The starting design is an antibody Fv modelled against a DUF2769 domain-containing protein from Methanobacterium.

Target sequence: MDKFEEALENVNSMAADERDKAIQNYKDSCICHTCASYTECSKDANEKLFCVTGKSNNCITELKGCECPACPLARSLDVGIVHNAYCLNGSEMEQR

Starting design: VH: QVQLVQSGAEVKKPGASVKVSCKASGYTFTDYQMNWMRQAPGQGLEWMGWIYSGSGTTTYADKFQGRVTFTLDTSISTAYMELSRLRSDDTAVYYCARGDHRLGTALDYWGQGTLVTVSS VL: DVVMTQSPLSLPVTLGQPASISCRSSQSLVPSQGKTFLHWYLQKPGQSPQLLIYLASNRFSGVPDRFSGSGSGTDFTLKISRVEAEDVGVYYCMQTFGTPPTFGQGTKLEIK

All structures are predictions, and the effect of each mutation is computed from them rather than measured. Residues are numbered sequentially along each chain, not by an antibody scheme.

Light-chain CDR3 residues 96 to 99 hydrogen-bond to target Arg75, and heavy-chain Trp50 rests against the same arginine. Light-chain CDR1 covers target Cys66, Pro69, Ala70 and Asn84. Heavy-chain Gln33 and Tyr52 meet target Pro72, heavy-chain Thr57 lies on target Ser76, and heavy-chain His101 reaches target Ile31, Thr34 and Ala70.

## Light-chain F37L/T96V

The first mutant carries light-chain F37L/T96V, and predicted binding is severely impaired. Originally, Phe37 covers target Pro69 and Ala70, while the Thr96 backbone hydrogen-bonds to target Arg75. The mutant cannot be placed reliably on the target. Losing an aromatic face against proline is a plausible cost, but the two mutations are not separated.

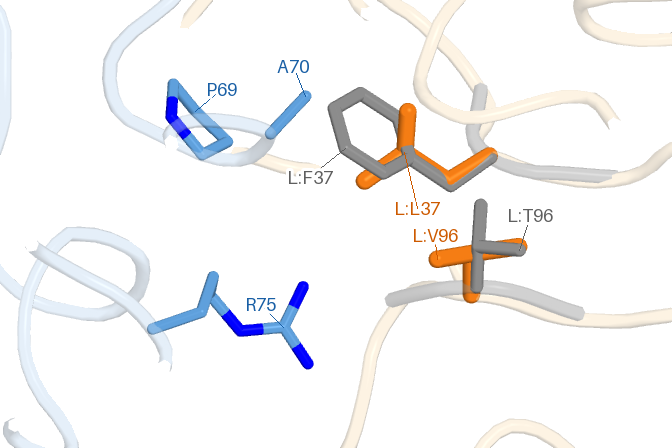
Light-chain F37L/T96V is laid onto the earlier pose, with old side chains gray, new ones orange, and target Pro69, Ala70 and Arg75 blue. These views use one predicted model apiece and draw its polar contacts as dashes; the text goes by what most predictions agree on, which may be fewer bonds.

## Light-chain P31V

The light-chain P31V mutant is predicted to bind better and becomes the incumbent. Valine keeps proline's nonpolar contact with target Pro69. Elsewhere, heavy-chain Tyr52 gains target Leu73 and heavy-chain Thr58 and Thr59 hydrogen-bond to target Lys3, while light-chain Gln33 loses its packing against target Asn84. The benefit may therefore come from a small resettling of the whole Fv.

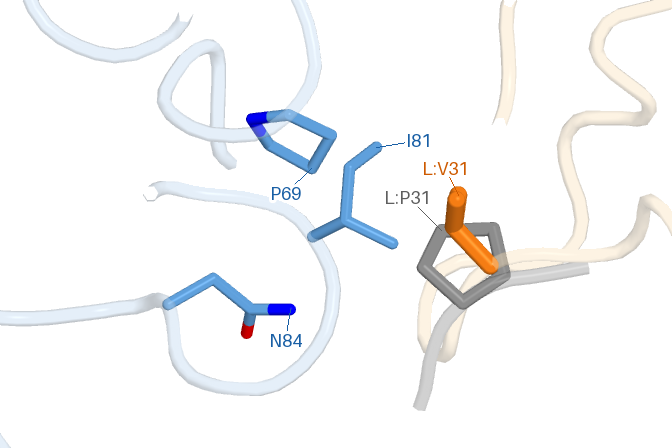
Light-chain P31V is shown with target Pro69, Ile81 and Asn84.

## Heavy-chain T57I

When heavy-chain T57I is tried, modelled binding drops sharply. In the incumbent, Thr57 lies against Ser76 and Leu77 of a target helix. Isoleucine replaces the hydroxyl with a larger nonpolar group, but the mutant has no dependable pose, so its contacts cannot explain the loss.

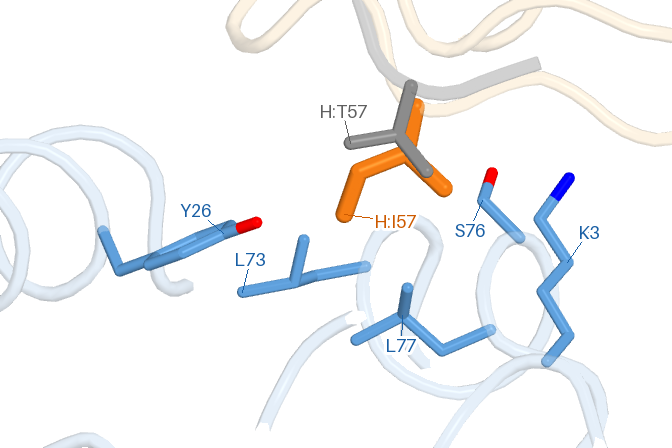
Heavy-chain T57I is laid onto the earlier pose beside target Lys3, Tyr26, Leu73, Ser76 and Leu77.

## Heavy-chain T57I/T105L

Applied to the incumbent, heavy-chain T57I/T105L strongly favors predicted binding, and both mutations are carried forward. Ile57 keeps threonine's contacts with target Ser76 and Leu77. Leu105 settles against target Ala70 and Arg75, which Thr105 only grazes, while heavy-chain Thr59 loses a hydrogen bond to the target Ser76 backbone.

Only T105L separates this mutant from the previous one, so it accounts for the reversal, probably by filling space beside the alanine methyl and the arginine's aliphatic stem. Whether Ile57 adds anything is unresolved.

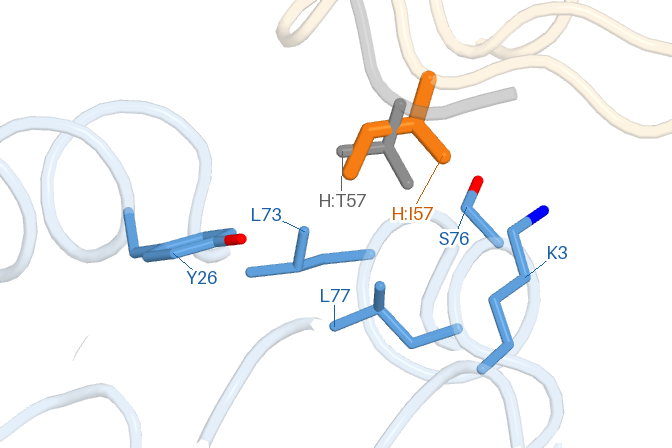
Heavy-chain T57I is shown in the double mutant with target Lys3, Tyr26, Leu73, Ser76 and Leu77.

## Light-chain F97D

With light-chain F97D introduced, predicted affinity falls steeply. Phe97 leans on target Ile81 and hydrogen-bonds through its backbone to target Arg75, whereas aspartate hardly reaches either. Light-chain contacts with target Pro69 and Asn84 are also lost, despite new contacts elsewhere. A short, charged side chain seems a poor partner for isoleucine, even with an arginine nearby.

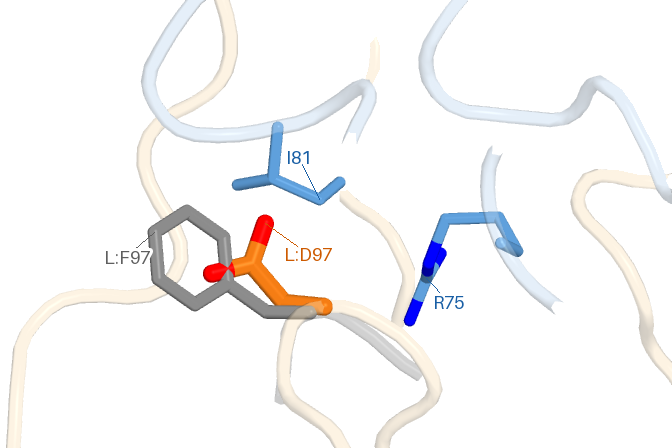
Light-chain F97D is shown with target Arg75 and Ile81.

## Heavy-chain I57V/light-chain G98L

Heavy-chain I57V/light-chain G98L is introduced, and the predicted result is weaker binding. Val57 retains contact with target Ser76 and Leu77, but Leu98 loses the backbone hydrogen bond that glycine makes to target Arg75. New hydrogen bonds to target Ser76 and Asp78 apparently do not compensate. Glycine may permit a loop shape that leucine resists, although the smaller valine could share the cost.

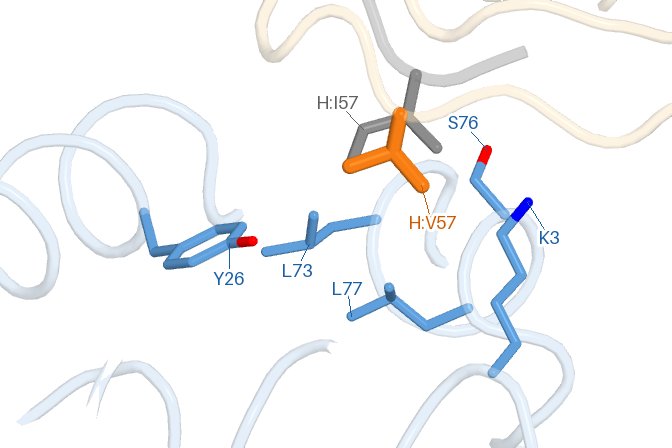
Heavy-chain I57V is shown with target Lys3, Tyr26, Leu73, Ser76 and Leu77.

## Light-chain Q33G

The light-chain Q33G mutant is expected to bind about as well as the incumbent, which stays in place. Gln33 touches target Cys66 and hydrogen-bonds to target Asn84, while glycine makes no persistent contact. These interactions with target loops appear to contribute little overall.

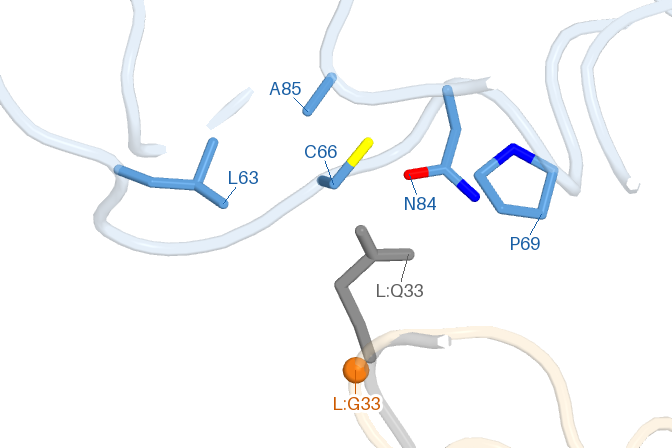
Light-chain Q33G is shown with target Leu63, Cys66, Pro69, Asn84 and Ala85.

## Heavy-chain T58Q

When heavy-chain T58Q is tried, modelled binding holds steady, and threonine is retained. Both residues hydrogen-bond to target Lys3 through their backbone, which probably explains why the side chain matters so little.

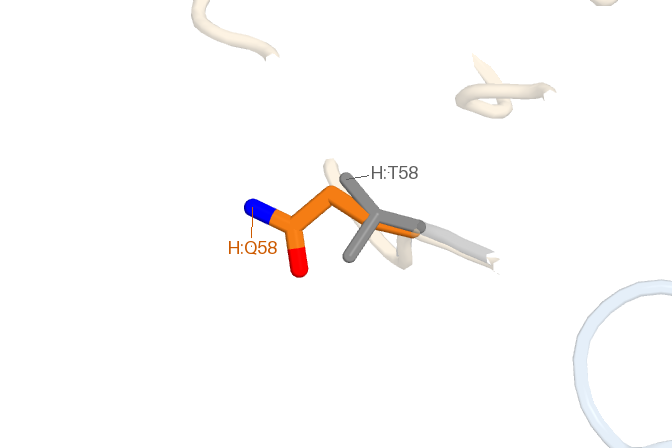
Heavy-chain T58Q is shown with no target residue close enough to draw.

## Heavy-chain Y52Q/T58E

Applied to the incumbent, heavy-chain Y52Q/T58E strongly disfavors predicted binding. Tyr52 lies against target Ser29, Pro72 and Leu73 and hydrogen-bonds to the Ser29 backbone, while Thr58 bonds to target Lys3. No reliable pose emerges for the mutant. Since position 58 tolerates glutamine, losing the tyrosine ring is the likelier cause, but the added negative charge is not tested alone.

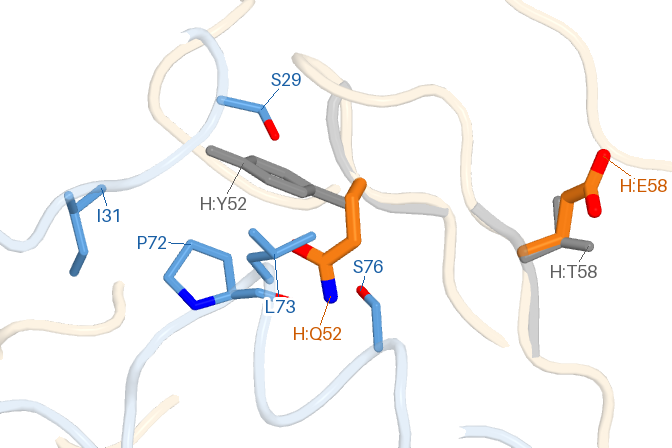
Heavy-chain Y52Q/T58E is laid onto the earlier pose beside target Ser29, Ile31, Pro72, Leu73 and Ser76.

## Heavy-chain Q33N

With heavy-chain Q33N introduced, computed affinity is essentially unchanged, and the incumbent stands. Gln33 rests on target Pro72, and asparagine, one methylene shorter, only brushes it. The polar amide seems to gain little from touching this nonpolar ring.

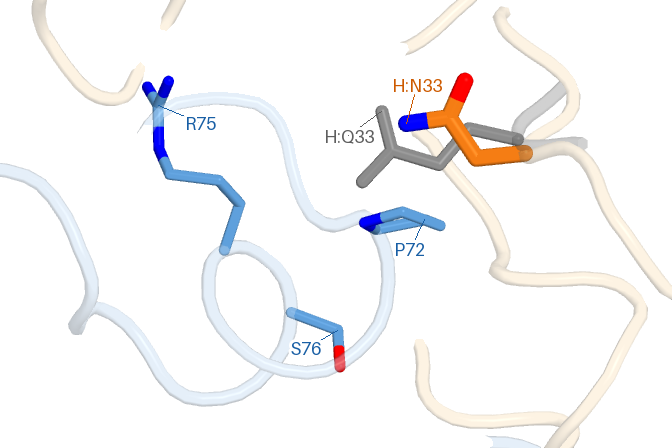
Heavy-chain Q33N is shown with target Pro72, Arg75 and Ser76.

## Heavy-chain Q33M

The binder receives heavy-chain Q33M, and predicted binding is enhanced, making this mutant the incumbent. Methionine contacts target Pro72 as glutamine does, with no contacts changing elsewhere. The likely difference is chemical: a flexible nonpolar side chain of similar length suits proline and avoids the cost of stripping water from an amide.

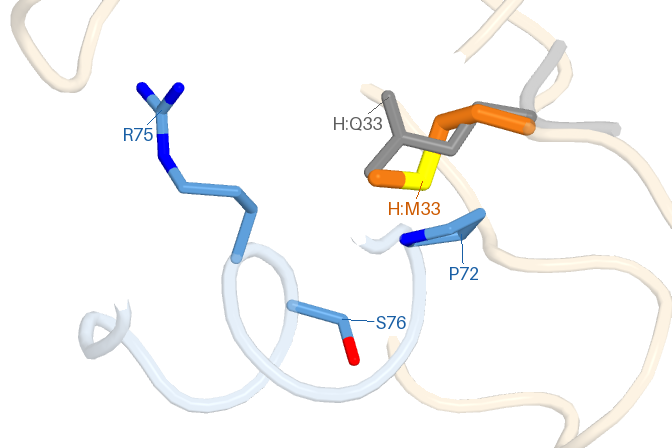
Heavy-chain Q33M is shown with target Pro72, Arg75 and Ser76.

## Heavy-chain D31I

The heavy-chain D31I mutant is predicted to bind much worse. Its isoleucine contacts target Gly65, whereas the original aspartate skims target Ile31 and Pro72. Heavy-chain His101 leaves target Ala70 and light-chain Ser32 loses its hydrogen bond to target Asn84, although light-chain Thr99 gains one to target Arg75. The change of partners suggests that a hydrophobic residue at this edge shifts the Fv into a poorer pose.

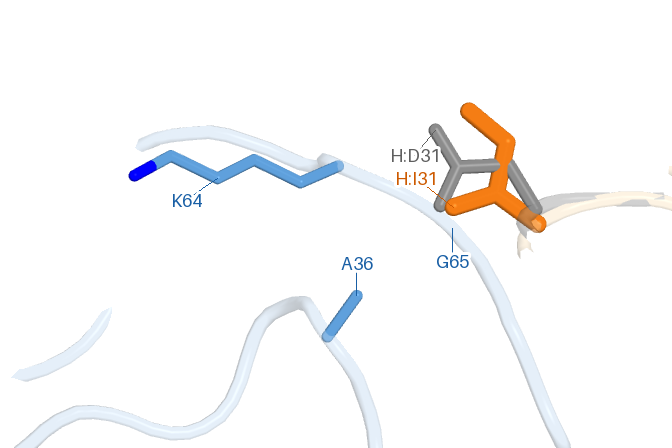
Heavy-chain D31I is shown with the old binder laid onto the new pose beside target Ala36, Lys64 and Gly65.

## Heavy-chain I57L

When heavy-chain I57L is tried, modelled binding stays level, and isoleucine is kept. Both isomers lie against target Ser76 and Leu77, so the branching pattern appears unimportant here. A hydrogen bond gained between light-chain Thr99 and target Arg75 brings no evident advantage.

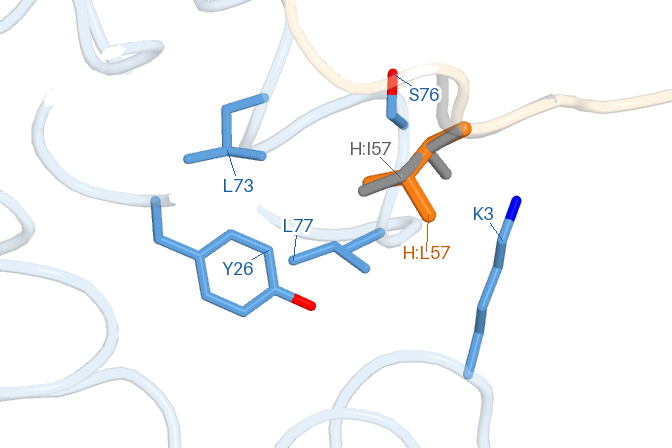
Heavy-chain I57L is shown with target Lys3, Tyr26, Leu73, Ser76 and Leu77.

## Heavy-chain T58Y

Applied to the incumbent, heavy-chain T58Y is neutral for predicted binding and is not adopted. The backbone hydrogen bond to target Lys3 persists, and the ring finds no partner. As with glutamine, the side chain probably points away from the target.

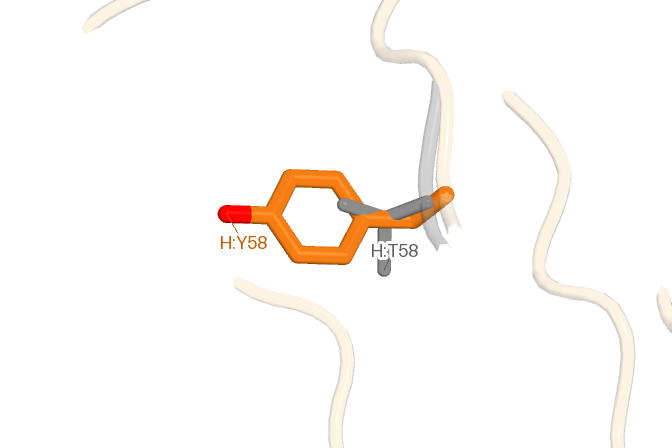
Heavy-chain T58Y is shown with no target residue near enough to include.

## Heavy-chain M33F/S53P

With heavy-chain M33F/S53P introduced, expected affinity holds steady, and the incumbent remains. Phe33 keeps methionine's contact with target Pro72 and extends to target Arg75 and Ser76. Neither serine nor proline at position 53 engages the target consistently. The larger ring seems to fit, but its effect cannot be separated from any influence of proline on the loop.

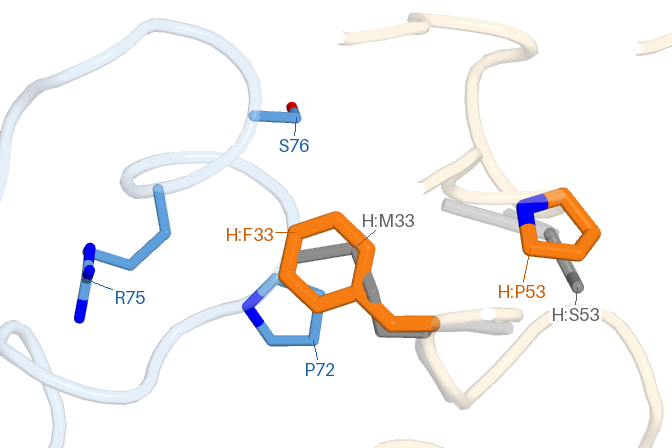
Heavy-chain M33F/S53P is shown with target Pro72, Arg75 and Ser76.

## Heavy-chain I57L/L105I

The binder receives heavy-chain I57L/L105I, with no net effect on predicted binding, so neither mutation is kept. Position 57 still meets target Ser76 and Leu77, position 105 still meets target Ala70 and Arg75, and heavy-chain Trp50 gains a hydrogen bond to target Ser76. Because I57L is neutral alone, position 105 also appears to accept either isomer.

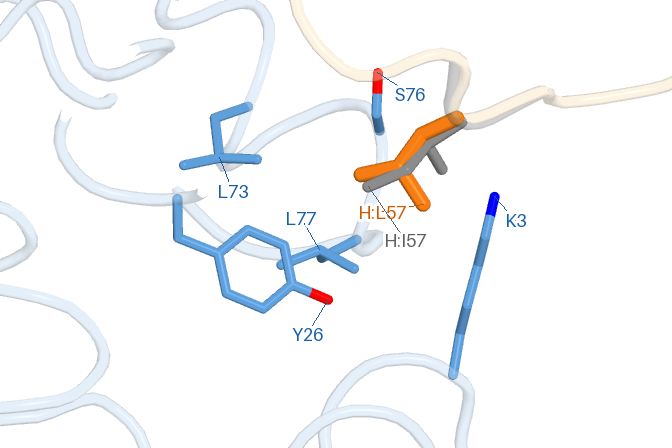
Heavy-chain I57L is shown in the double mutant with target Lys3, Tyr26, Leu73, Ser76 and Leu77.

## Light-chain T99D

The light-chain T99D mutant is predicted to bind far more weakly. Thr99 only grazes target Arg75 and Asp78, whereas aspartate forms a salt bridge with the arginine but sits close to the like-charged Asp78. Heavy-chain Tyr52 loses its hydrogen bond to target Ser29 and its contact with target Leu73, and heavy-chain Ile57 leaves target Leu77. Repulsion and disturbed packing plausibly outweigh the salt bridge.

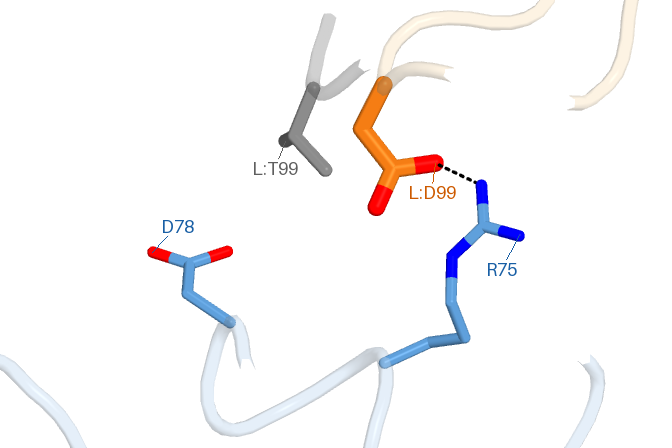
Light-chain T99D is shown with target Arg75 and Asp78.

## The final design and what the target favors

The best design is the heavy-chain Q33M mutant, which combines heavy-chain Q33M/T57I/T105L with light-chain P31V. Its interface is modelled with confidence, and its predicted binding is far better than that of the starting design.

Final design: VH: QVQLVQSGAEVKKPGASVKVSCKASGYTFTDYMMNWMRQAPGQGLEWMGWIYSGSGITTYADKFQGRVTFTLDTSISTAYMELSRLRSDDTAVYYCARGDHRLGLALDYWGQGTLVTVSS VL: DVVMTQSPLSLPVTLGQPASISCRSSQSLVVSQGKTFLHWYLQKPGQSPQLLIYLASNRFSGVPDRFSGSGSGTDFTLKISRVEAEDVGVYYCMQTFGTPPTFGQGTKLEIK

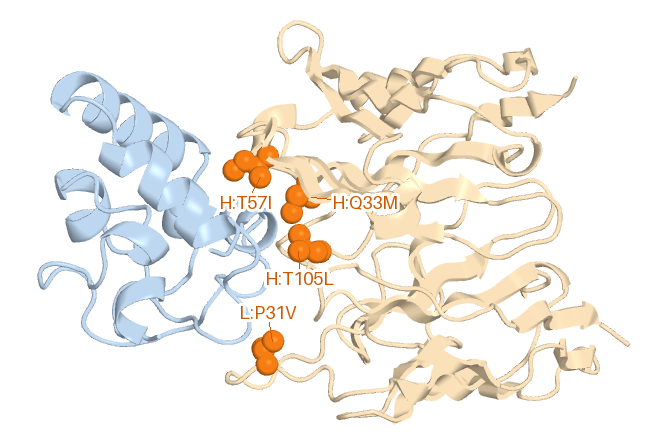
The final complex shows the target in pale blue and the binder in pale orange, with side chains that differ from the start as orange spheres.

The predictions favor nonpolar coverage of the target from Pro69 to Leu77. On the heavy chain, this means leucine or isoleucine at 105 against target Ala70 and Arg75, and methionine at 33 against target Pro72, with phenylalanine tolerated alongside S53P. Heavy-chain position 57 accepts isoleucine or leucine once 105 is aliphatic. Valine is preferred to proline at light-chain 31, beside target Pro69.

They also favor keeping the aromatic contacts of heavy-chain Trp50 and Tyr52 and light-chain Phe37 and Phe97, although only Phe97 is tested alone and Trp50 is never varied. Target Arg75 is best held by the backbone of light-chain residues 96 to 98, with glycine the safer choice at 98. Heavy-chain 58 and light-chain 33 allow some latitude. The changes to avoid are aspartate at light-chain 97 or 99, despite the nearby arginine, isoleucine at heavy-chain 31, and isoleucine at heavy-chain 57 while 105 remains threonine.